Interviewer: What is the target?

Designer: A protein from a Chloroflexota bacterium, annotated as a transport system ATP-binding protein. Our sequence may be just one domain of it.

Interviewer: The target sequence is MENTSTSQTKKTYQIRLKGRIDPKWEGWFEGFTITPGSQGETLLVGAMVDQSALHGLLLKISNLGIPIISINPVETDSPETTNLAGE

The starting binder, a nanobody numbered sequentially along its chain, is EVQLVESGGGLVQAGGSLRLFCAASGFTVSDNDIAWLRQAPGKRREWVALIVSDGDTGYADSVKDRFTISRDNAKNTVSLQMNSLKPEDTAIYFCARKEGPYGILWGQGTQVTVSS

Backbone model:
Amino acid sequence: MENTSTSQTKKTYQIRLKGRIDPKWEGWFEGFTITPGSQGETLLVGAMVDQSALHGLLLKISNLGIPIISINPVETDSPETTNLAGE
Amino acid sequence: EVQLVESGGGLVQAGGSLRLFCAASGFTVSDNDIAWLRQAPGKRREWVALIVSDGDTGYADSVKDRFTISRDNAKNTVSLQMNSLKPEDTAIYFCARKEGPYGILWGQGTQVTVSS
């Protein structure tokens, strides 16, 4: 009998993509917002209900040929304790 | 039943022009966002042009001012007019429509080869 992860909590992810992507593509990434990142990058920010949904989105990005720089969960609010570089 | 079929690819000299067509079956192009993407040998697939259901368009910087995406609602097609072609434009060109939250409906692609 195991209660591990039986109630899934939605997680917000920031997906950093190489290059600028026309904001008109936002409709292709349902539930995610396109914003400009630093250094000519693009940020997709949104919530996923489970790991399968995340994998589906990552596959879609890959199939569109958009290089993924990083995928990070984000806090709903001030993440000062998680912003620190280091170990 | 639902599908996209590309046509119009071929061999063309640098500086030339070519027009690609994307025919839709099982859905209406004017109700959908339709994109053109391309993949050159050994490279990642890259987006080229997008036409949104309301008729607005967008282009990758590498093709802006040379390529024009348009649609013909009567024929249920989307086309890509490619002018001032360069050898770097050599690729298989695909049209695509989003399919649900995470999927993409692809055509089979059409080869464009630009000789120098």

Where does it sit?

Designer: Mainly on two helical stretches of the target, one bearing K24, W25, G27 and W28, the other A53, G56, L57, K60, N63 and L64. Loop residues such as D22 and E30 lie nearby. All structures and binding effects here are computed estimates, untested by experiment.

Interviewer: The binder's G100, in CDR3, only grazes target E30 and K60. Does G100R tend to improve or spoil binding?

Designer: It is predicted to improve it. R100 forms a salt bridge with E30, while binder K98 gains contact with target G27 and binder G103 a backbone hydrogen bond to K60. The charge pairing may help, as may replacing a flexible glycine in the loop. This becomes the best design so far.

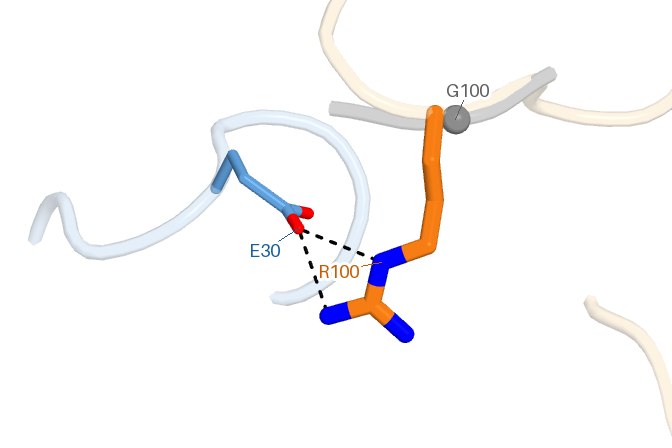
G100R beside target E30, with the old side chain gray, the new one orange and target residues blue. Each close-up shows one of several predicted models, with close polar atoms joined by dashes; a bond that most other predictions lack is treated as absent in the text.

Interviewer: D33, in CDR1, lies against target W28 and hydrogen-bonds to it. Is binding diminished in the D33I variant?

Designer: Yes, greatly, in the prediction. No reliable binding pose emerges. Isoleucine's side chain cannot accept a hydrogen bond, which may be the problem.

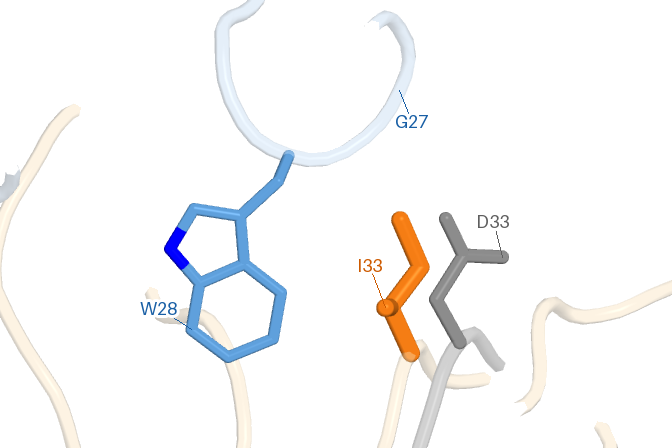
D33I with target G27 and W28.

Interviewer: L50, in CDR2, rests on target K24, W25 and W28. Does L50T make a better or a worse binder?

Designer: A much worse one is predicted, and its placement becomes uncertain. Threonine is shorter and more polar, so it probably covers the two tryptophans poorly.

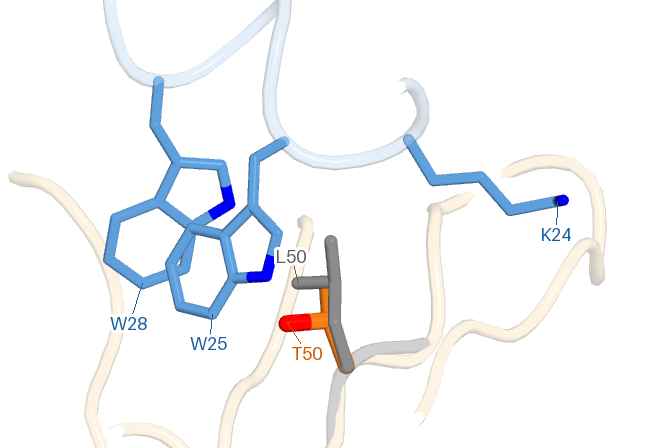
L50T laid onto the earlier design's pose, with target K24, W25 and W28.

Interviewer: Back to D33 and its hydrogen bond to target W28. What is the expected outcome of D33V?

Designer: Likely far weaker binding than the best design so far, with no dependable pose. Valine is smaller than isoleucine, so excess bulk alone seems a poor explanation. Both lack aspartate's polar group.

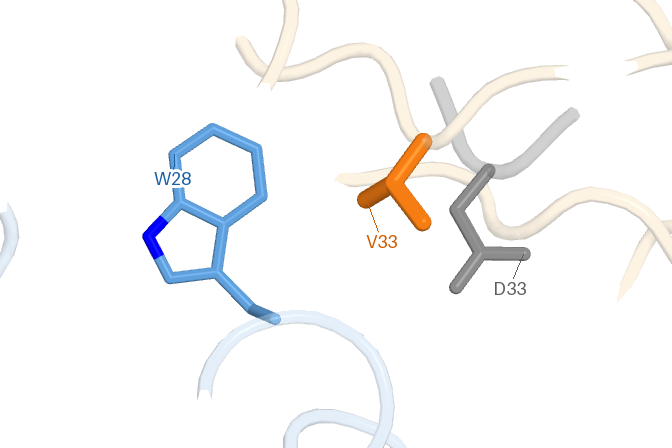
D33V with target W28.

Interviewer: V52, in CDR2, touches target K24. Does V52Y help or hurt?

Designer: It is predicted to hurt. The tyrosine contacts K24, G27 and W28 and hydrogen-bonds to the backbone of the first two. Binder D56 and T57 gain polar contacts with K24, and K98 a salt bridge with E30. However, D33 loses its hydrogen bond to W28, A35 its contact with W25, and L50 its contact with W28. I infer that the hold on the tryptophans is worth more than these additions.

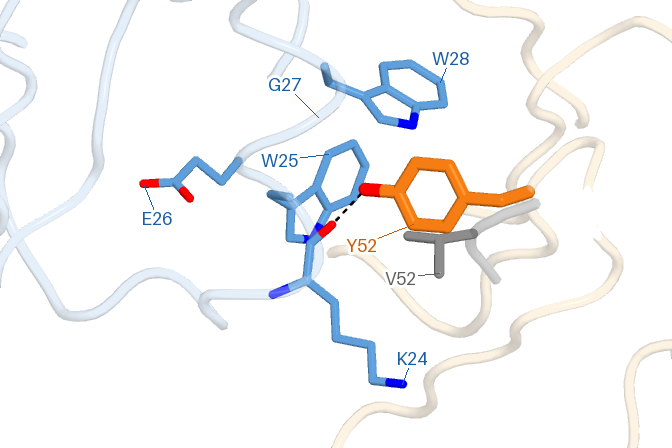
V52Y with target K24, W25, E26, G27 and W28.

Interviewer: K98, in CDR3, lies against target G27 and W28 and hydrogen-bonds to the G27 backbone. Does K98Y diminish binding?

Designer: Yes, predicted binding falls sharply, and the model cannot place the binder with confidence. A rigid ring may be unable to fit there while keeping that hydrogen bond.

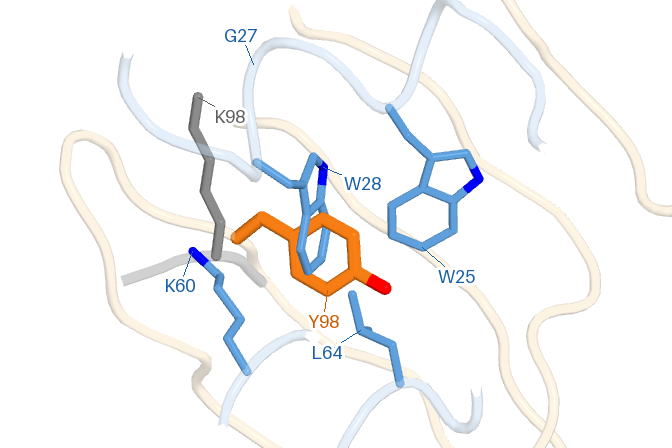
K98Y laid onto the earlier design's pose, with target W25, G27, W28, K60 and L64.

Interviewer: The binder's R100 pairs with target E30. Is R100K a better or a worse binder?

Designer: Neither; it is predicted to stay comparable. Yet the lysine makes no persistent target contact, so the salt bridge seems dispensable. The earlier gain may owe more to replacing glycine or adding positive charge. We keep arginine.

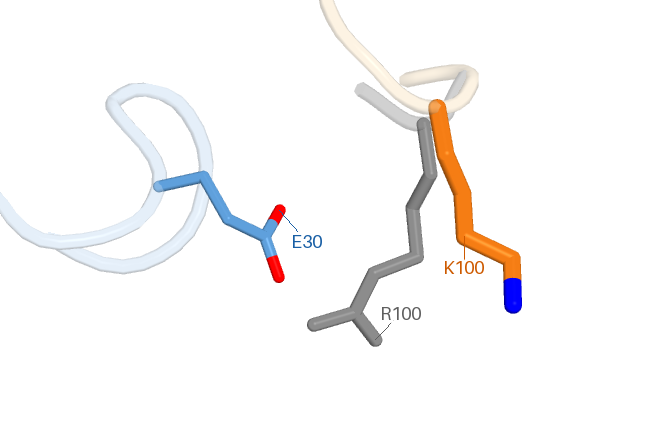
R100K with target E30.

Interviewer: A96, at the base of CDR3, just brushes target W28. What do you expect from A96P?

Designer: Likely impaired binding. Proline still only brushes W28. Binder P101 gains a backbone hydrogen bond to K60, but G103 loses its own, and D33 loses its bond to W28. Proline's constrained backbone may shift the neighboring loops.

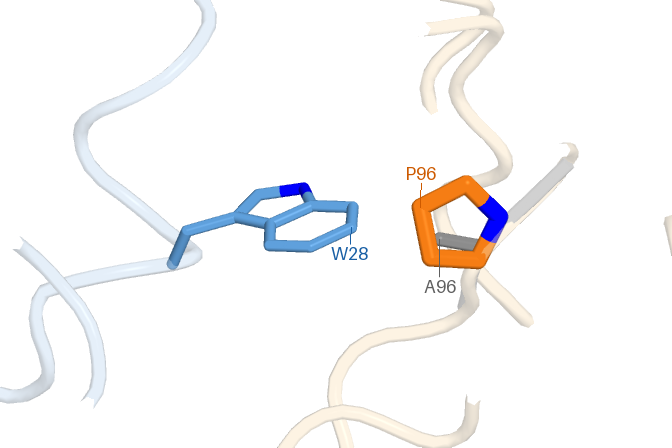
A96P with target W28.

Interviewer: I104, in CDR3, nestles against target W28, K60 and L64. Does I104T improve or spoil binding?

Designer: It spoils it badly in the prediction, leaving no trustworthy pose. Threonine keeps the branched shape, but is smaller and brings a hydroxyl to a largely nonpolar patch, which probably weakens the packing.

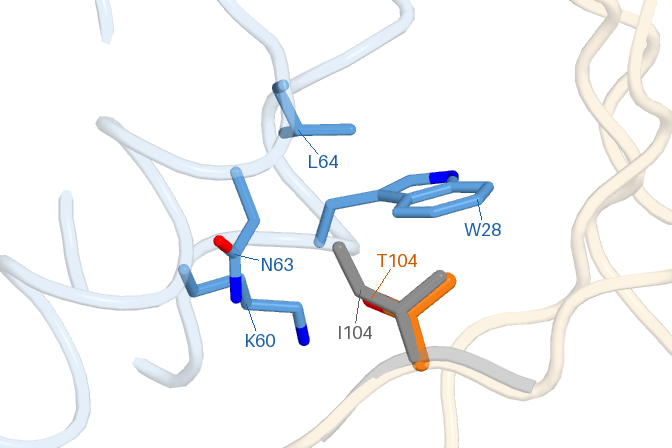
I104T laid onto the earlier design's pose, with target W28, K60, N63 and L64.

Interviewer: Is binding diminished with I104E, replacing that same isoleucine beside target W28, K60 and L64?

Designer: Yes, severely, by the model's estimate, and the binder finds no clear placement. Glutamate could in principle pair with K60, but burying its charge near W28 and L64 probably costs more.

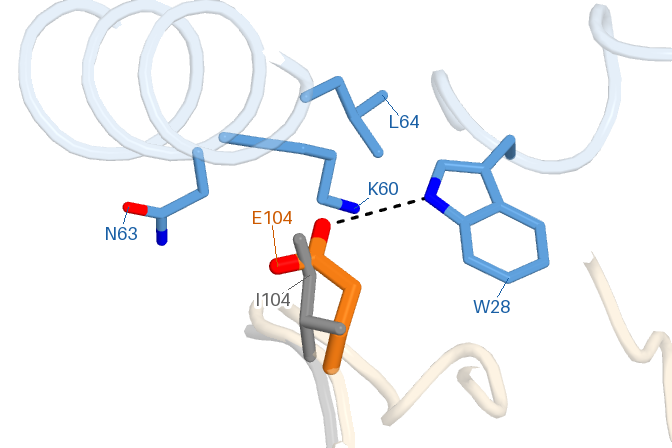
I104E with target W28, K60, N63 and L64.

Interviewer: Does D33L, replacing the aspartate bonded to target W28, make a better or a worse binder?

Designer: A far worse one is predicted, again without a reliable pose. Leucine branches at the same place as aspartate, so a similar outline seems insufficient. All three nonpolar substitutions point to a need for the polar contact.

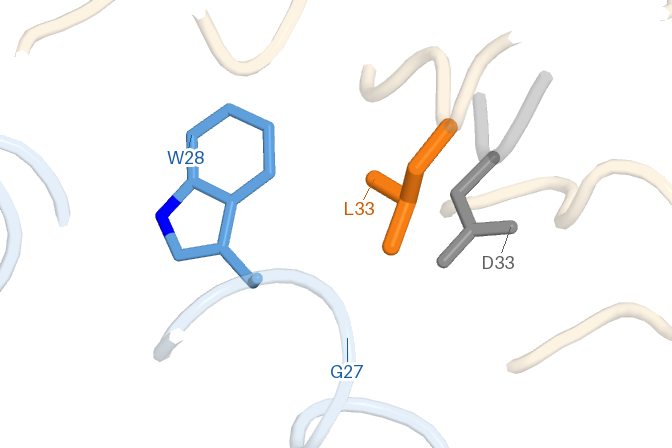
D33L with target G27 and W28.

Interviewer: G58, in CDR2, has only slight contact with target D22 and K24. What is the expected outcome of G58A?

Designer: Likely improved binding. The new methyl group settles against both residues, although binder W47 loses contact with D22. Alanine plausibly fills a small gap and steadies the backbone. It joins R100 in the best design so far.

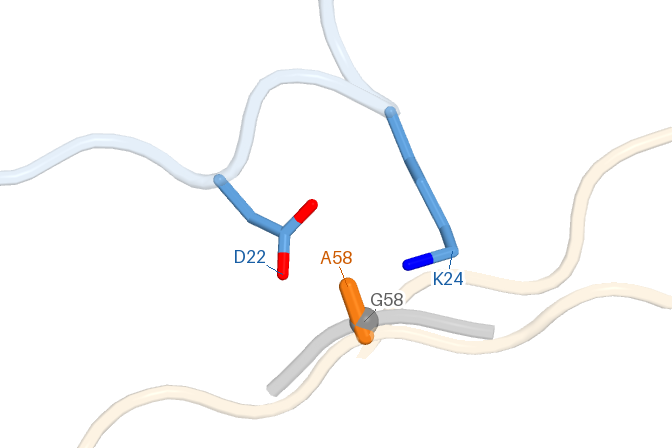
G58A with target D22 and K24.

Interviewer: Return to K98, which touches target G27 and W28 and bonds to the G27 backbone. Does K98N help or hurt?

Designer: It is predicted to help. Asparagine keeps that hydrogen bond and the W28 contact, and adds a hydrogen bond to target K60. Binder R100 also gains one to the G27 backbone, while binder E99 loses a backbone bond to K60. A compact amide can both donate and accept, so it may link the two helical stretches better than lysine or bulky tyrosine. N98 is carried forward.

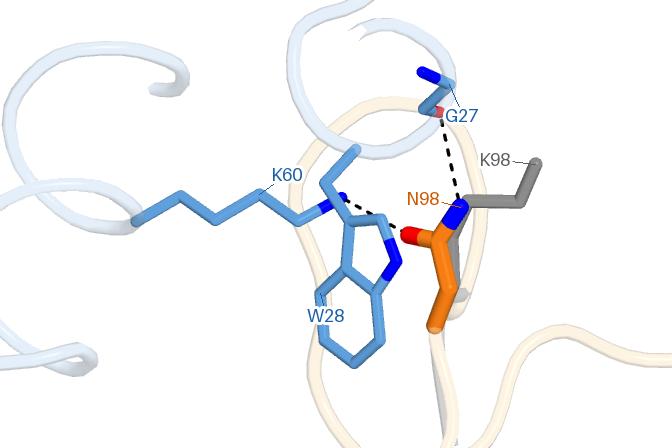
K98N with target G27, W28 and K60.

Interviewer: A96 lightly touches target W28. Is binding diminished in A96H?

Designer: Yes, the predicted loss is large, with no convincing pose. There may be too little room for a ring. Together with the proline result, this suggests a small, unconstrained residue suits the position.

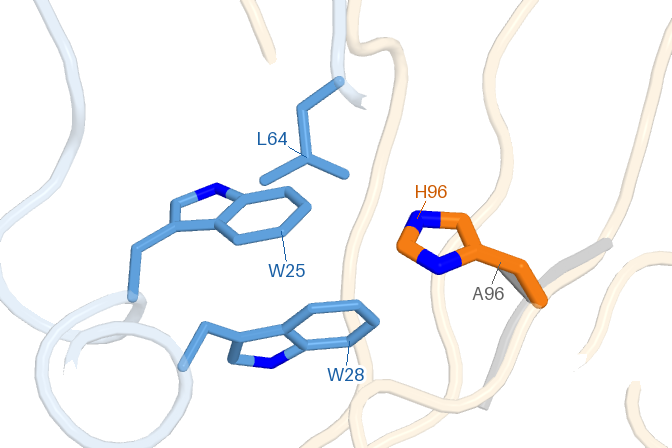
A96H laid onto the earlier design's pose, with target W25, W28 and L64.

Interviewer: Y102, in CDR3, spreads over target M48, A53, G56 and L57. Is Y102N a better or a worse binder?

Designer: Neither; the prediction is comparable. Asparagine touches only G56, binder R100 loses its salt bridge with E30, and P101 its contact there. The contacts don't explain why so little changes. Tyrosine stays.

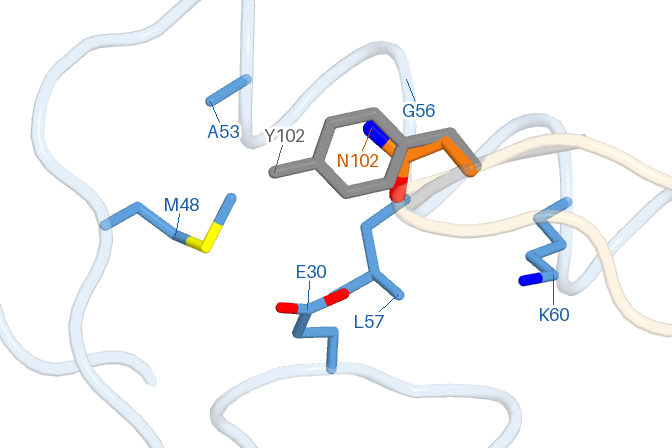
Y102N with target E30, M48, A53, G56, L57 and K60.

Interviewer: What is the expected outcome of I104R, where the isoleucine meets target W28, K60 and L64?

Designer: Likely much weaker binding, with no settled pose. Arginine is long and would put a positive charge beside K60. Since threonine and glutamate also fare poorly, the common cause is probably the loss of a snug nonpolar side chain.

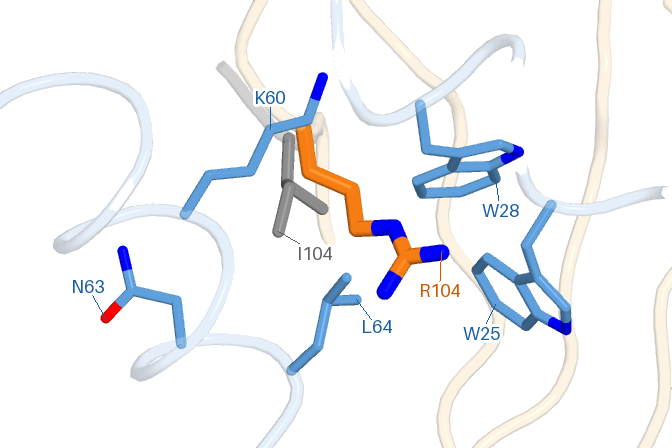
I104R laid onto the earlier design's pose, with target W25, W28, K60, N63 and L64.

Interviewer: Y102 covers target M48, A53, G56 and L57. Does Y102F tend to improve or spoil binding?

Designer: It seems to do neither in the prediction. Phenylalanine keeps all those contacts except M48. The hydroxyl appears unnecessary and, judging by asparagine, so does the ring. We again retain tyrosine.

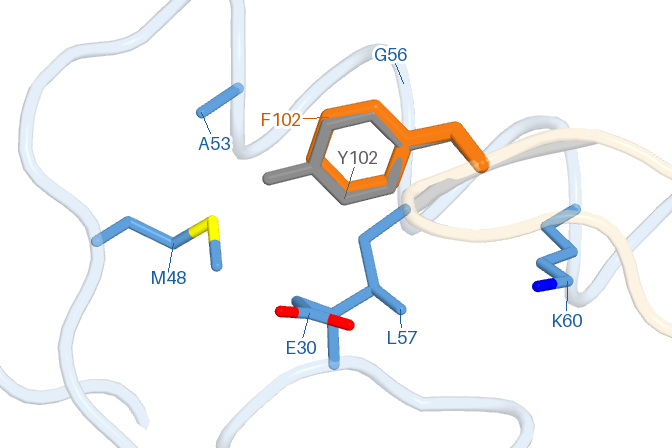
Y102F with target E30, M48, A53, G56, L57 and K60.

Interviewer: Which design is best overall?

Designer: G58A/K98N/G100R, which is predicted to bind far better than the starting nanobody and has a confidently modeled interface. Its sequence is EVQLVESGGGLVQAGGSLRLFCAASGFTVSDNDIAWLRQAPGKRREWVALIVSDGDTAYADSVKDRFTISRDNAKNTVSLQMNSLKPEDTAIYFCARNERPYGILWGQGTQVTVSS

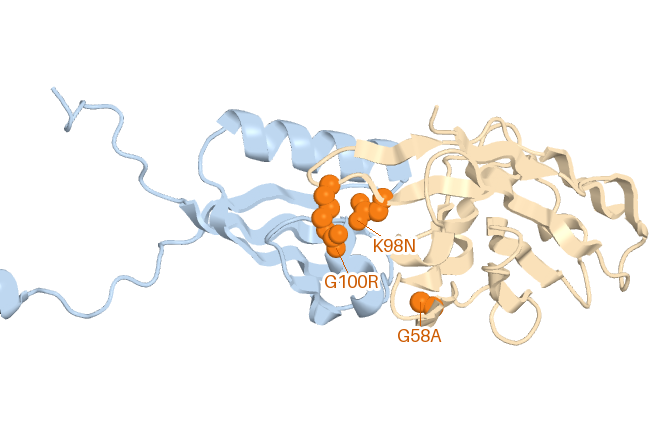
The final complex, with the target pale blue, the binder pale orange and the side chains that differ from the start as orange spheres.

Interviewer: What does this target want from a binder?

Designer: The predictions favor a close hold on target W28 and the surface around it. That means nonpolar side chains at binder L50 and I104, covering W25, W28 and L64 between them, and a hydrogen-bond acceptor at D33. They also favor a compact amide at 98 to link target G27 and K60, alanine at 58 against D22 and K24, and arginine or lysine rather than glycine at 100. Position 102 appears tolerant.

They disfavor nonpolar replacements for D33, a short polar residue at 50, polar or charged ones at 104, proline at 96, and aromatic rings at 52, 96 or 98. Extra contacts seem a poor trade when they loosen the grip on the target's two tryptophans.